Antibody Fv design against the co-chaperonin GroES

The target is bacterial GroES, the co-chaperonin that caps the GroEL folding chamber. The site is made of several loops and neighbouring strand residues, with a mixture of charged and nonpolar side chains.

Target sequence: MKIRPLHDRVIVRRMEEEKTSSGGIVIPDTAAEKPIRGEVVAVGNGKILESGEVRALDVKVGDKVLFGKYSGTDVKVESEELLVMREDDIMAVLEG

Starting Fv: VH: QITLKESGPTLVKPTQTLTLTCTFSGFSLDDPEDQFSWIRQPPGKALEWLASILKKNKQPYNPSLKSRLTVTKDTSKNQVVLTMTNMDPVDTATYYCARVAWGNFAYWGQGTLVTVSS VL: DIQMTQSPSSLSTSVGDRVTITCRASQDILDYLAWYQQKPGKAPKLLIYDASSLQSGVASRFSGSGSGTDFTFTISSLQPEDVATYFCQQNLKTPETFGQGTKLEIK

Folding the sequences together gives this model.
């Protein structure tokens, strides 16, 4: 079964954090929140702007992303734990 | 140095509302995005997370207690206030406030014991 | 809620001995695990974060390892001042949850 997020929503799977900083982004461990790493498994068709235009999202399937612990809503799809969140909940895409 | 101090009543009666204040101070660490939590520990038992204060005035609560809890934050005074309604003897515990670093409770107040009894 | 189960519940050993305490999570918490020390009447003290990272100012005889659901806390050579209760905590999901603790005593 596939889950299709609407508009600016994104489906993310949590993934194990690497022991070192992501390539070129360093987040000090004194910051209040530790970001969670995930992989984008589905993206919505885009954000509907006030003009009525649809802007495609800045993330794509397969992207590795960082997001906060309090972001998104847990869903279970065929026994897999996934997260539904908005594009705005994503802090960064890890490129490397 | 970060210092946190809990203040409020040490004895309340069943059904009363508990109000606790946490005051923090620290010159090198005052970031308006600091995060704080309330945690309690019944005598001889495990710690239990109650609530947190996050940036943008978000206040997640422990789902098992959320109907009884309210937290407020005054960033200009570096204070948070916990209110817990309908206290019961099972709520007897030491109540702590803590500052969050890297998602962990890195700095703790000394704690205040609150006893709930007739 | 994620349940955290510690073992053993208490431990008595000698100064200089190696101490090992385990913590098991009811679901995968990656490396989002912390270890705390608590002496009677005192607030907890953070020792280990991210399963294996040593908090600043904490003695190097303390260490942690593991990921997923199974975690280990170790004191390489027990000192008299290490008498305390030790507990783990997951911080991946709310509500953050704590183990029941392991009371460490010296024979």
């Amino acid at each position: 079964m596939k889950i299709r997020p609407l508009h600016d929503r994104v489906i993310v799977r949590r993934m194990e954090e690497e022991k070192t900083s992501s390539g070129g982004i360093v987040i000090p461990d004194t910051a209040a929140e530790k970001p969670i790493r995930g992989e984008v498994v589905a993206v919505g068709n885009g954000k509907i702007l006030e003009s009525g235009e649809v802007r495609a999202l800045d993330v794509k399937v397969g992207d590795k992303v960082l997001f906060g612990k309090y972001s998104g809503t847990d869903v279970k799809v065929e026994s897999e734990e996934l997260l539904v969140m908005r594009e705005d909940d994503i802090m960064a895409v890890l490129e490397g | 140095q970060i210092t946190l101090k809990e203040s409020g009543p040490t004895l309340v009666k069943p059904t009363q509302t508990l109000t606790l204040t946490c005051t923090f101070s620290g010159f090198s660490l005052d970031d308006p995005e600091d995060q704080f939590s309330w945690i309690r520990q019944p005598p001889g038992k495990a710690l239990e997370w109650l609530a947190s204060i996050l940036k943008k005035n978000k206040q997640p609560y422990n789902p098992s207690l959320k109907s009884r809890l309210t937290v407020t934050k005054d960033t200009s005074k570096n204070q948070v206030v916990l209110t817990m309604t309908n206290m019961d003897p099972v709520d007897t515990a030491t109540y702590y406030c803590a500052r969050v670093a890297w998602g962990n409770f890195a700095y703790w107040g000394q704690g205040t014991l609150v006893t709930v009894s007739s | 809620d994620i349940q955290m189960t510690q073992s053993p519940s208490s431990l008595s050993t000698s100064v200089g001995d190696r101490v090992t305490i385990t913590c098991r999570a009811s679901q995968d918490i990656l490396d989002y695990l912390a270890w705390y020390q608590q002496k009677p009447g005192k607030a907890p003290k953070l020792l280990i974060y991210d399963a294996s990272s040593l908090q600043s100012g904490v003695a190097s005889r303390f260490s942690g390892s593991g990921s997923g659901t199974d975690f280990t806390f170790t004191i390489s050579s027990l000192q008299p001042e290490d008498v305390a209760t030790y507990f783990c905590q997951q911080n991946l999901k709310t509500p953050e949850t704590f183990g029941q603790g392991t009371k460490l005593e010296i024979k």

All structures and binding outcomes here are computational predictions, and none has been measured. Residues are numbered sequentially along each chain, not by an antibody scheme.

In the starting model, heavy-chain Trp102 and Gly103 meet the target loop running from Ile27 to Pro35, while CDR-H2 rests on target Tyr70. The light chain covers target Arg14 to Glu17, Lys34, Ile36 and Lys69.

Light-chain L30K makes the modelled interaction weaker than in the starting design. Leu30 in CDR-L1 lies against target Met15 and Glu16, and the lysine variant cannot be placed reliably. A flexible, charged side chain probably substitutes poorly for that packing, even beside a glutamate.

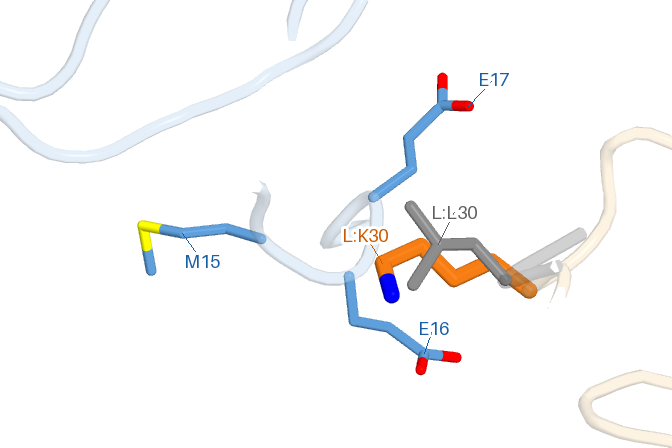
Light-chain L30K near target Met15, Glu16 and Glu17, with the old side chain gray, the new one orange and target residues blue. Dashes in these pictures mark polar contacts in a single prediction; the text follows the consensus of the predictions, so the two can differ.

Heavy-chain S52P with light-chain D31E+Y32F+Y49N also weakens the modelled interaction. Originally, heavy-chain Ser52 grazes target Tyr70. In the light chain, Asp31 pairs with target Lys19 and Lys34, Tyr32 hydrogen-bonds to target Glu17 and the Pro35 backbone, and framework Tyr49 bonds to target Asp29. No dependable pose emerges, and the loss cannot be assigned to one replacement.

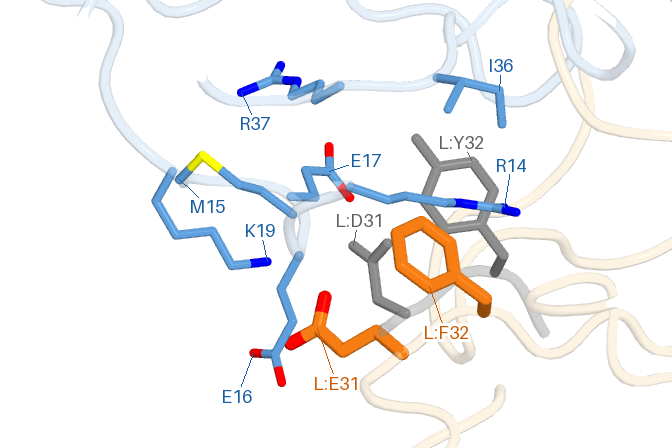
Light-chain D31E+Y32F near target Glu17, Lys19 and Ile36.

With light-chain Y32F alone, the modelled interface improves, giving a new best design so far. This CDR-L1 ring still rests on target Lys34 and Ile36 but gives up its hydrogen bonds. Heavy-chain Trp102 also loses contact with target Pro28 and Asp29, and light-chain Tyr49 loses its bond to the latter. The contacts do not explain the gain, though the hydroxyl's bonds may not have repaid the cost of removing it from water.

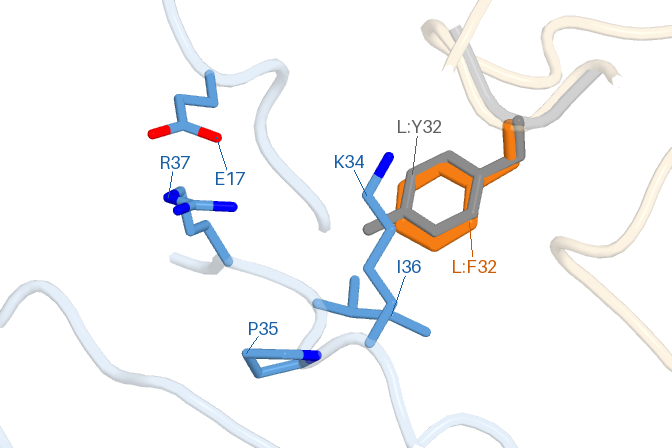
Light-chain Y32F beside target Glu17, Lys34, Pro35 and Ile36.

Heavy-chain P60V strengthens the modelled interaction and is carried forward. Both residues touch target Tyr70 from CDR-H2. The new contacts appear elsewhere: heavy-chain Gln35 hydrogen-bonds to target Glu33, and heavy-chain Trp102 reaches target Pro28 and Glu33. Removing proline's backbone constraint may let the heavy chain settle more favorably.

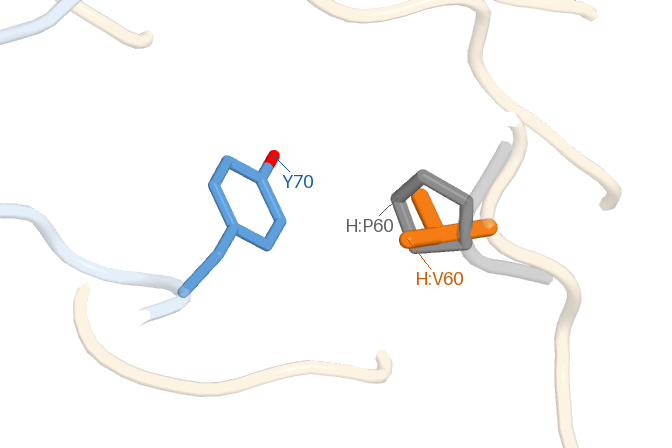
Heavy-chain P60V beside target Tyr70.

The modelled interface deteriorates sharply with light-chain L92T. Leu92 in CDR-L3 nestles against target Arg14 and Ile36, whereas the threonine variant has no convincing placement. Threonine is probably too short and polar to cover the isoleucine and the arginine's aliphatic stem.

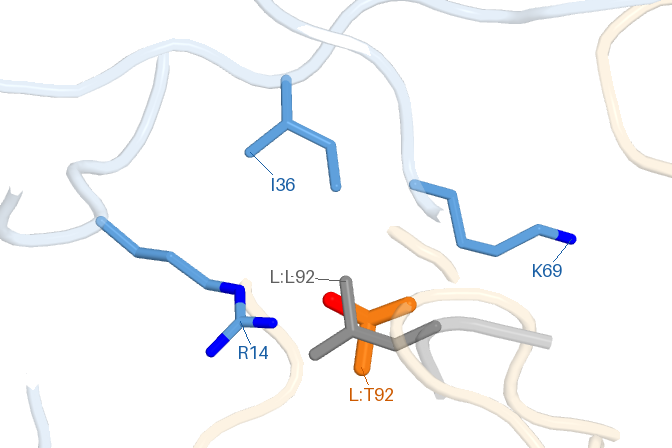
Light-chain L92T near target Arg14, Ile36 and Lys69.

Heavy-chain G103N leaves the modelled interaction essentially unchanged and is not kept. Asparagine preserves the backbone hydrogen bond from CDR-H3 to target Ala32, touches target Glu33 and Lys34, and bonds to the Lys34 backbone. Meanwhile, heavy-chain Val60 loses contact with target Tyr70. The added contacts bring no net benefit.

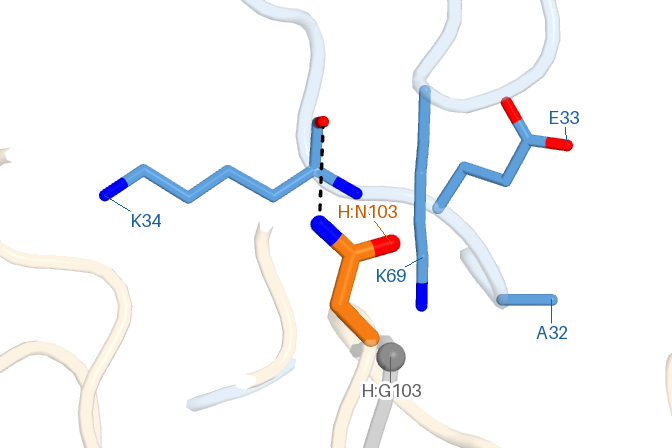
Heavy-chain G103N beside target Ala32, Glu33 and Lys34.

Light-chain L92W makes the modelled interaction much weaker. Leucine's fit against target Arg14 and Ile36 gives way to an uncertain pose. Tryptophan may be too bulky, which, taken with the threonine result, suggests a need for a medium-sized nonpolar side chain.

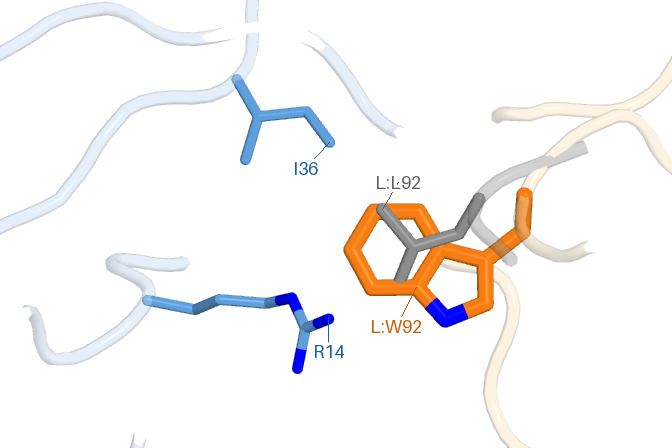
Light-chain L92W beside target Arg14 and Ile36.

With heavy-chain G103A, the modelled interface deteriorates. The backbone bond to target Ala32 survives, but neighbouring heavy-chain Trp102 loses target Pro28. Since the larger asparagine is tolerated, simple crowding is unlikely. Replacing glycine may carry a conformational cost that asparagine's extra contacts offset and alanine cannot.

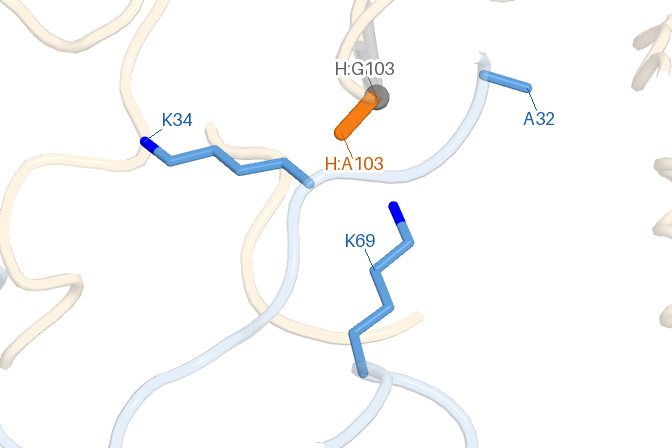
Heavy-chain G103A near target Ala32, Lys34 and Lys69.

Heavy-chain V100N+A101S+W102Y with light-chain L30Y gives a weaker modelled interaction, and the pose shifts. Heavy-chain Trp102 spans much of the target loop and bonds to the backbone of its Ala31 and Ala32. Tyrosine instead sits against target Ala32, Glu33 and Tyr70, with a backbone bond to Lys69. Heavy-chain Asn100 bonds to target Tyr70, heavy-chain Ser101 has no steady contact, and light-chain Tyr30 adds target Arg14. These gains apparently fail to compensate for the reduced hold on the loop, although no replacement is isolated.

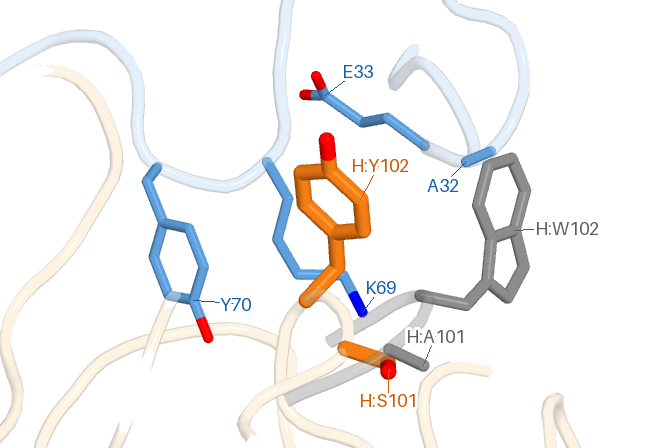
Heavy-chain A101S+W102Y near target Ala32, Glu33, Lys69 and Tyr70, with the old binder laid onto the new pose.

The modelled interaction gets stronger with heavy-chain L54I, which joins the best design so far. Either isomer contacts target Tyr70 from CDR-H2, while heavy-chain Gln35 and Trp102 lose their contacts with target Glu33. Isoleucine's branching may fit the aromatic ring better, but the contacts alone do not show why.

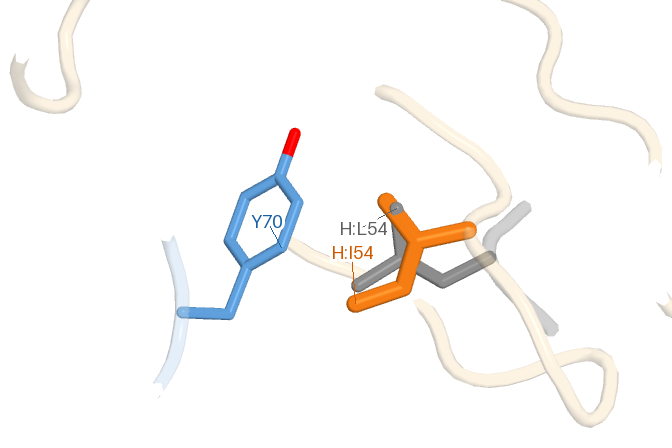
Heavy-chain L54I beside target Tyr70.

Heavy-chain G103N, repeated on this background, again makes no appreciable difference to the modelled interface. Asparagine adds the same contacts with target Glu33 and Lys34, this time without losses elsewhere. Burying its polar amide may cost about as much as it gains, and glycine stays.

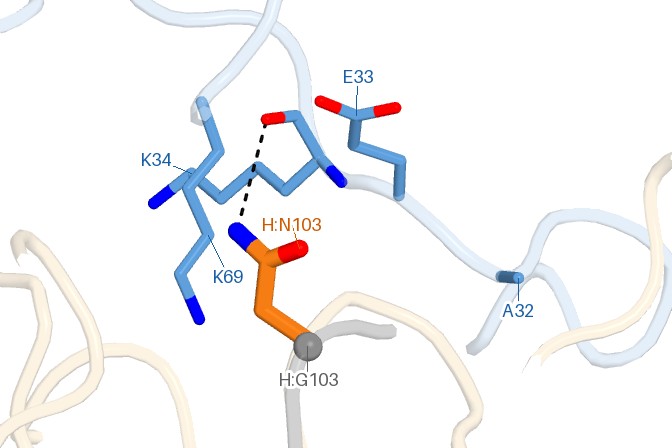
Heavy-chain G103N with target Ala32, Glu33, Lys34 and Lys69.

Light-chain L30V weakens the modelled interaction. Valine still touches target Glu16 but no longer reaches Met15, although heavy-chain Trp102 regains target Glu33. This light-chain position seems to need reach as well as a nonpolar surface.

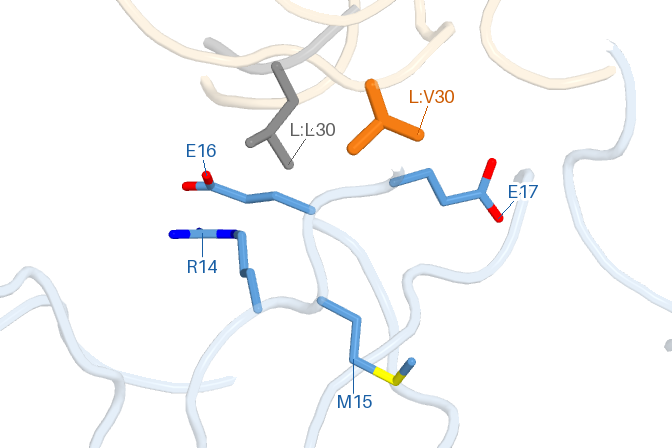
Light-chain L30V near target Met15 and Glu16.

For heavy-chain G103A with light-chain L30Y+F32S+N91T, the modelled interface deteriorates greatly. Light-chain Ser32 only skims target Arg14 and Lys34, where phenylalanine covered Lys34 and Ile36, and light-chain Leu92 also loses target Ile36. Heavy-chain Ala103 and light-chain Thr91 keep their backbone bonds, and light-chain Tyr30 adds target Arg14. Uncovering target Ile36 is a plausible cause, though G103A is also unfavorable alone.

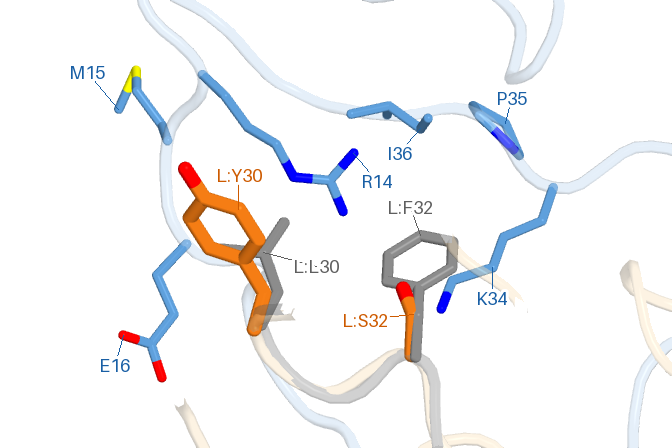
Light-chain L30Y+F32S near target Arg14, Met15, Lys34 and Ile36.

Heavy-chain W102I with light-chain D50W+L92S+K93L leaves the modelled interaction far weaker, with no trustworthy pose. The variant removes the tryptophan lying along the target loop and the leucine against target Arg14 and Ile36. It also removes salt bridges from light-chain Asp50 to target Lys34 and from light-chain Lys93 to target Asp74 and Glu81. Any of these losses could outweigh relief of the repulsion between Lys93 and target Arg14.

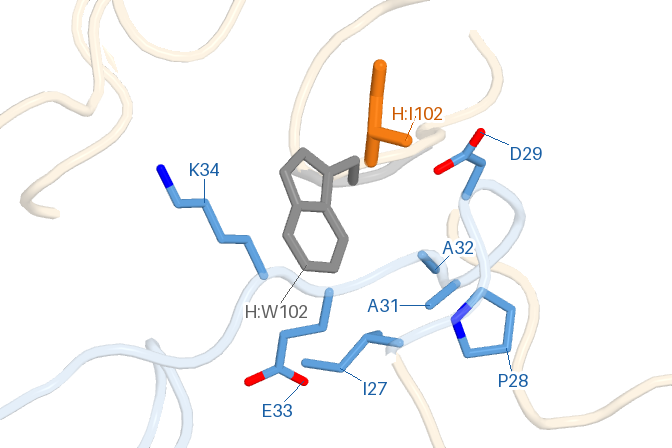
Heavy-chain W102I near target Ile27, Ala31, Ala32 and Lys34, with the variant laid onto the earlier pose.

With heavy-chain Q35I+A101E and light-chain L30Y+E96D, the modelled interface improves, and all four replacements are kept. In the heavy chain, Ile35 adds target Glu33 to the existing Ala32 contact, and Glu101 rests on target Thr30, where alanine only brushed the loop. In the light chain, Tyr30 extends across target Arg14, Met15 and Glu16, while Asp96 keeps the salt bridge to target Lys69 without glutamate's packing. Heavy-chain Trp102 regains target Glu33, light-chain Tyr49 meets target Asp29, and light-chain Asn91 loses its backbone bond to target Lys69. Broader packing may explain the gain, but no single replacement can be credited, and L30Y also appears in weaker variants.

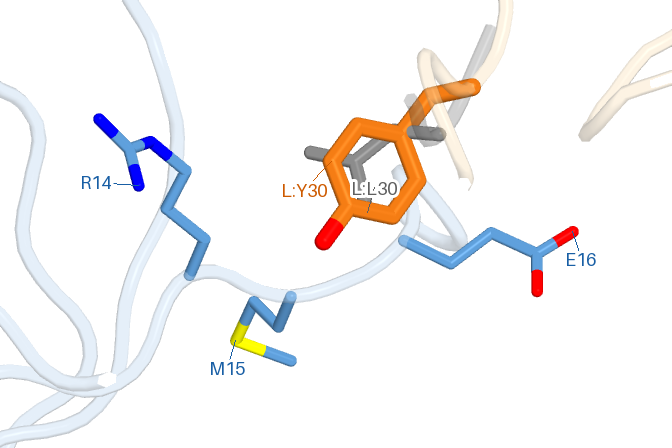
Light-chain L30Y beside target Arg14, Met15 and Glu16.

The best design overall carries heavy-chain Q35I+L54I+P60V+A101E and light-chain L30Y+Y32F+E96D. Its modelled interaction is much stronger than that of the starting Fv, and its interface is predicted with moderate confidence.

Final Fv: VH: QITLKESGPTLVKPTQTLTLTCTFSGFSLDDPEDIFSWIRQPPGKALEWLASIIKKNKQVYNPSLKSRLTVTKDTSKNQVVLTMTNMDPVDTATYYCARVEWGNFAYWGQGTLVTVSS VL: DIQMTQSPSSLSTSVGDRVTITCRASQDIYDFLAWYQQKPGKAPKLLIYDASSLQSGVASRFSGSGSGTDFTFTISSLQPEDVATYFCQQNLKTPDTFGQGTKLEIK

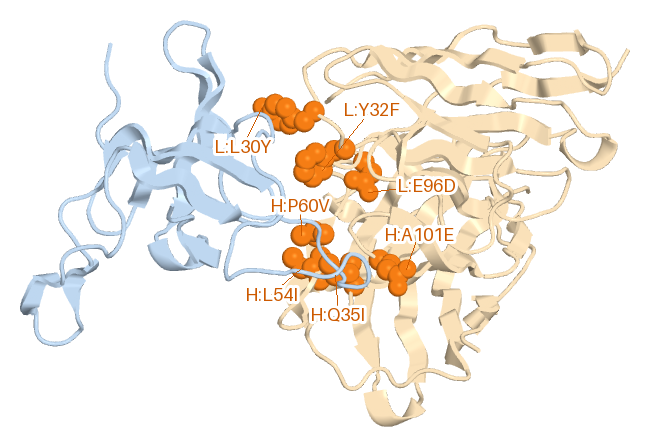
The final complex, with the target pale blue, the binder pale orange and side chains that differ from the start as orange spheres.

The predictions favor a binder that holds the target's Ile27 to Pro35 loop with heavy-chain Trp102 and backbone hydrogen bonds, with glycine or asparagine at heavy-chain 103. Around target Arg14, Lys34 and Ile36, they favor phenylalanine at light-chain 32 and leucine at light-chain 92. Light-chain 30 suits an uncharged side chain long enough to reach target Met15, and heavy-chain 54 and 60 suit branched aliphatic residues against target Tyr70. Acidic residues at light-chain 31, 50 and 96 complement target Lys34 and Lys69, although their separate contributions are untested.

The predictions disfavor lysine or valine at light-chain 30, threonine or tryptophan at light-chain 92, alanine at heavy-chain 103, and combinations that replace heavy-chain Trp102 or strip the ring from light-chain 32. In these models, well-fitted packing appears a better guide than added side-chain hydrogen bonds.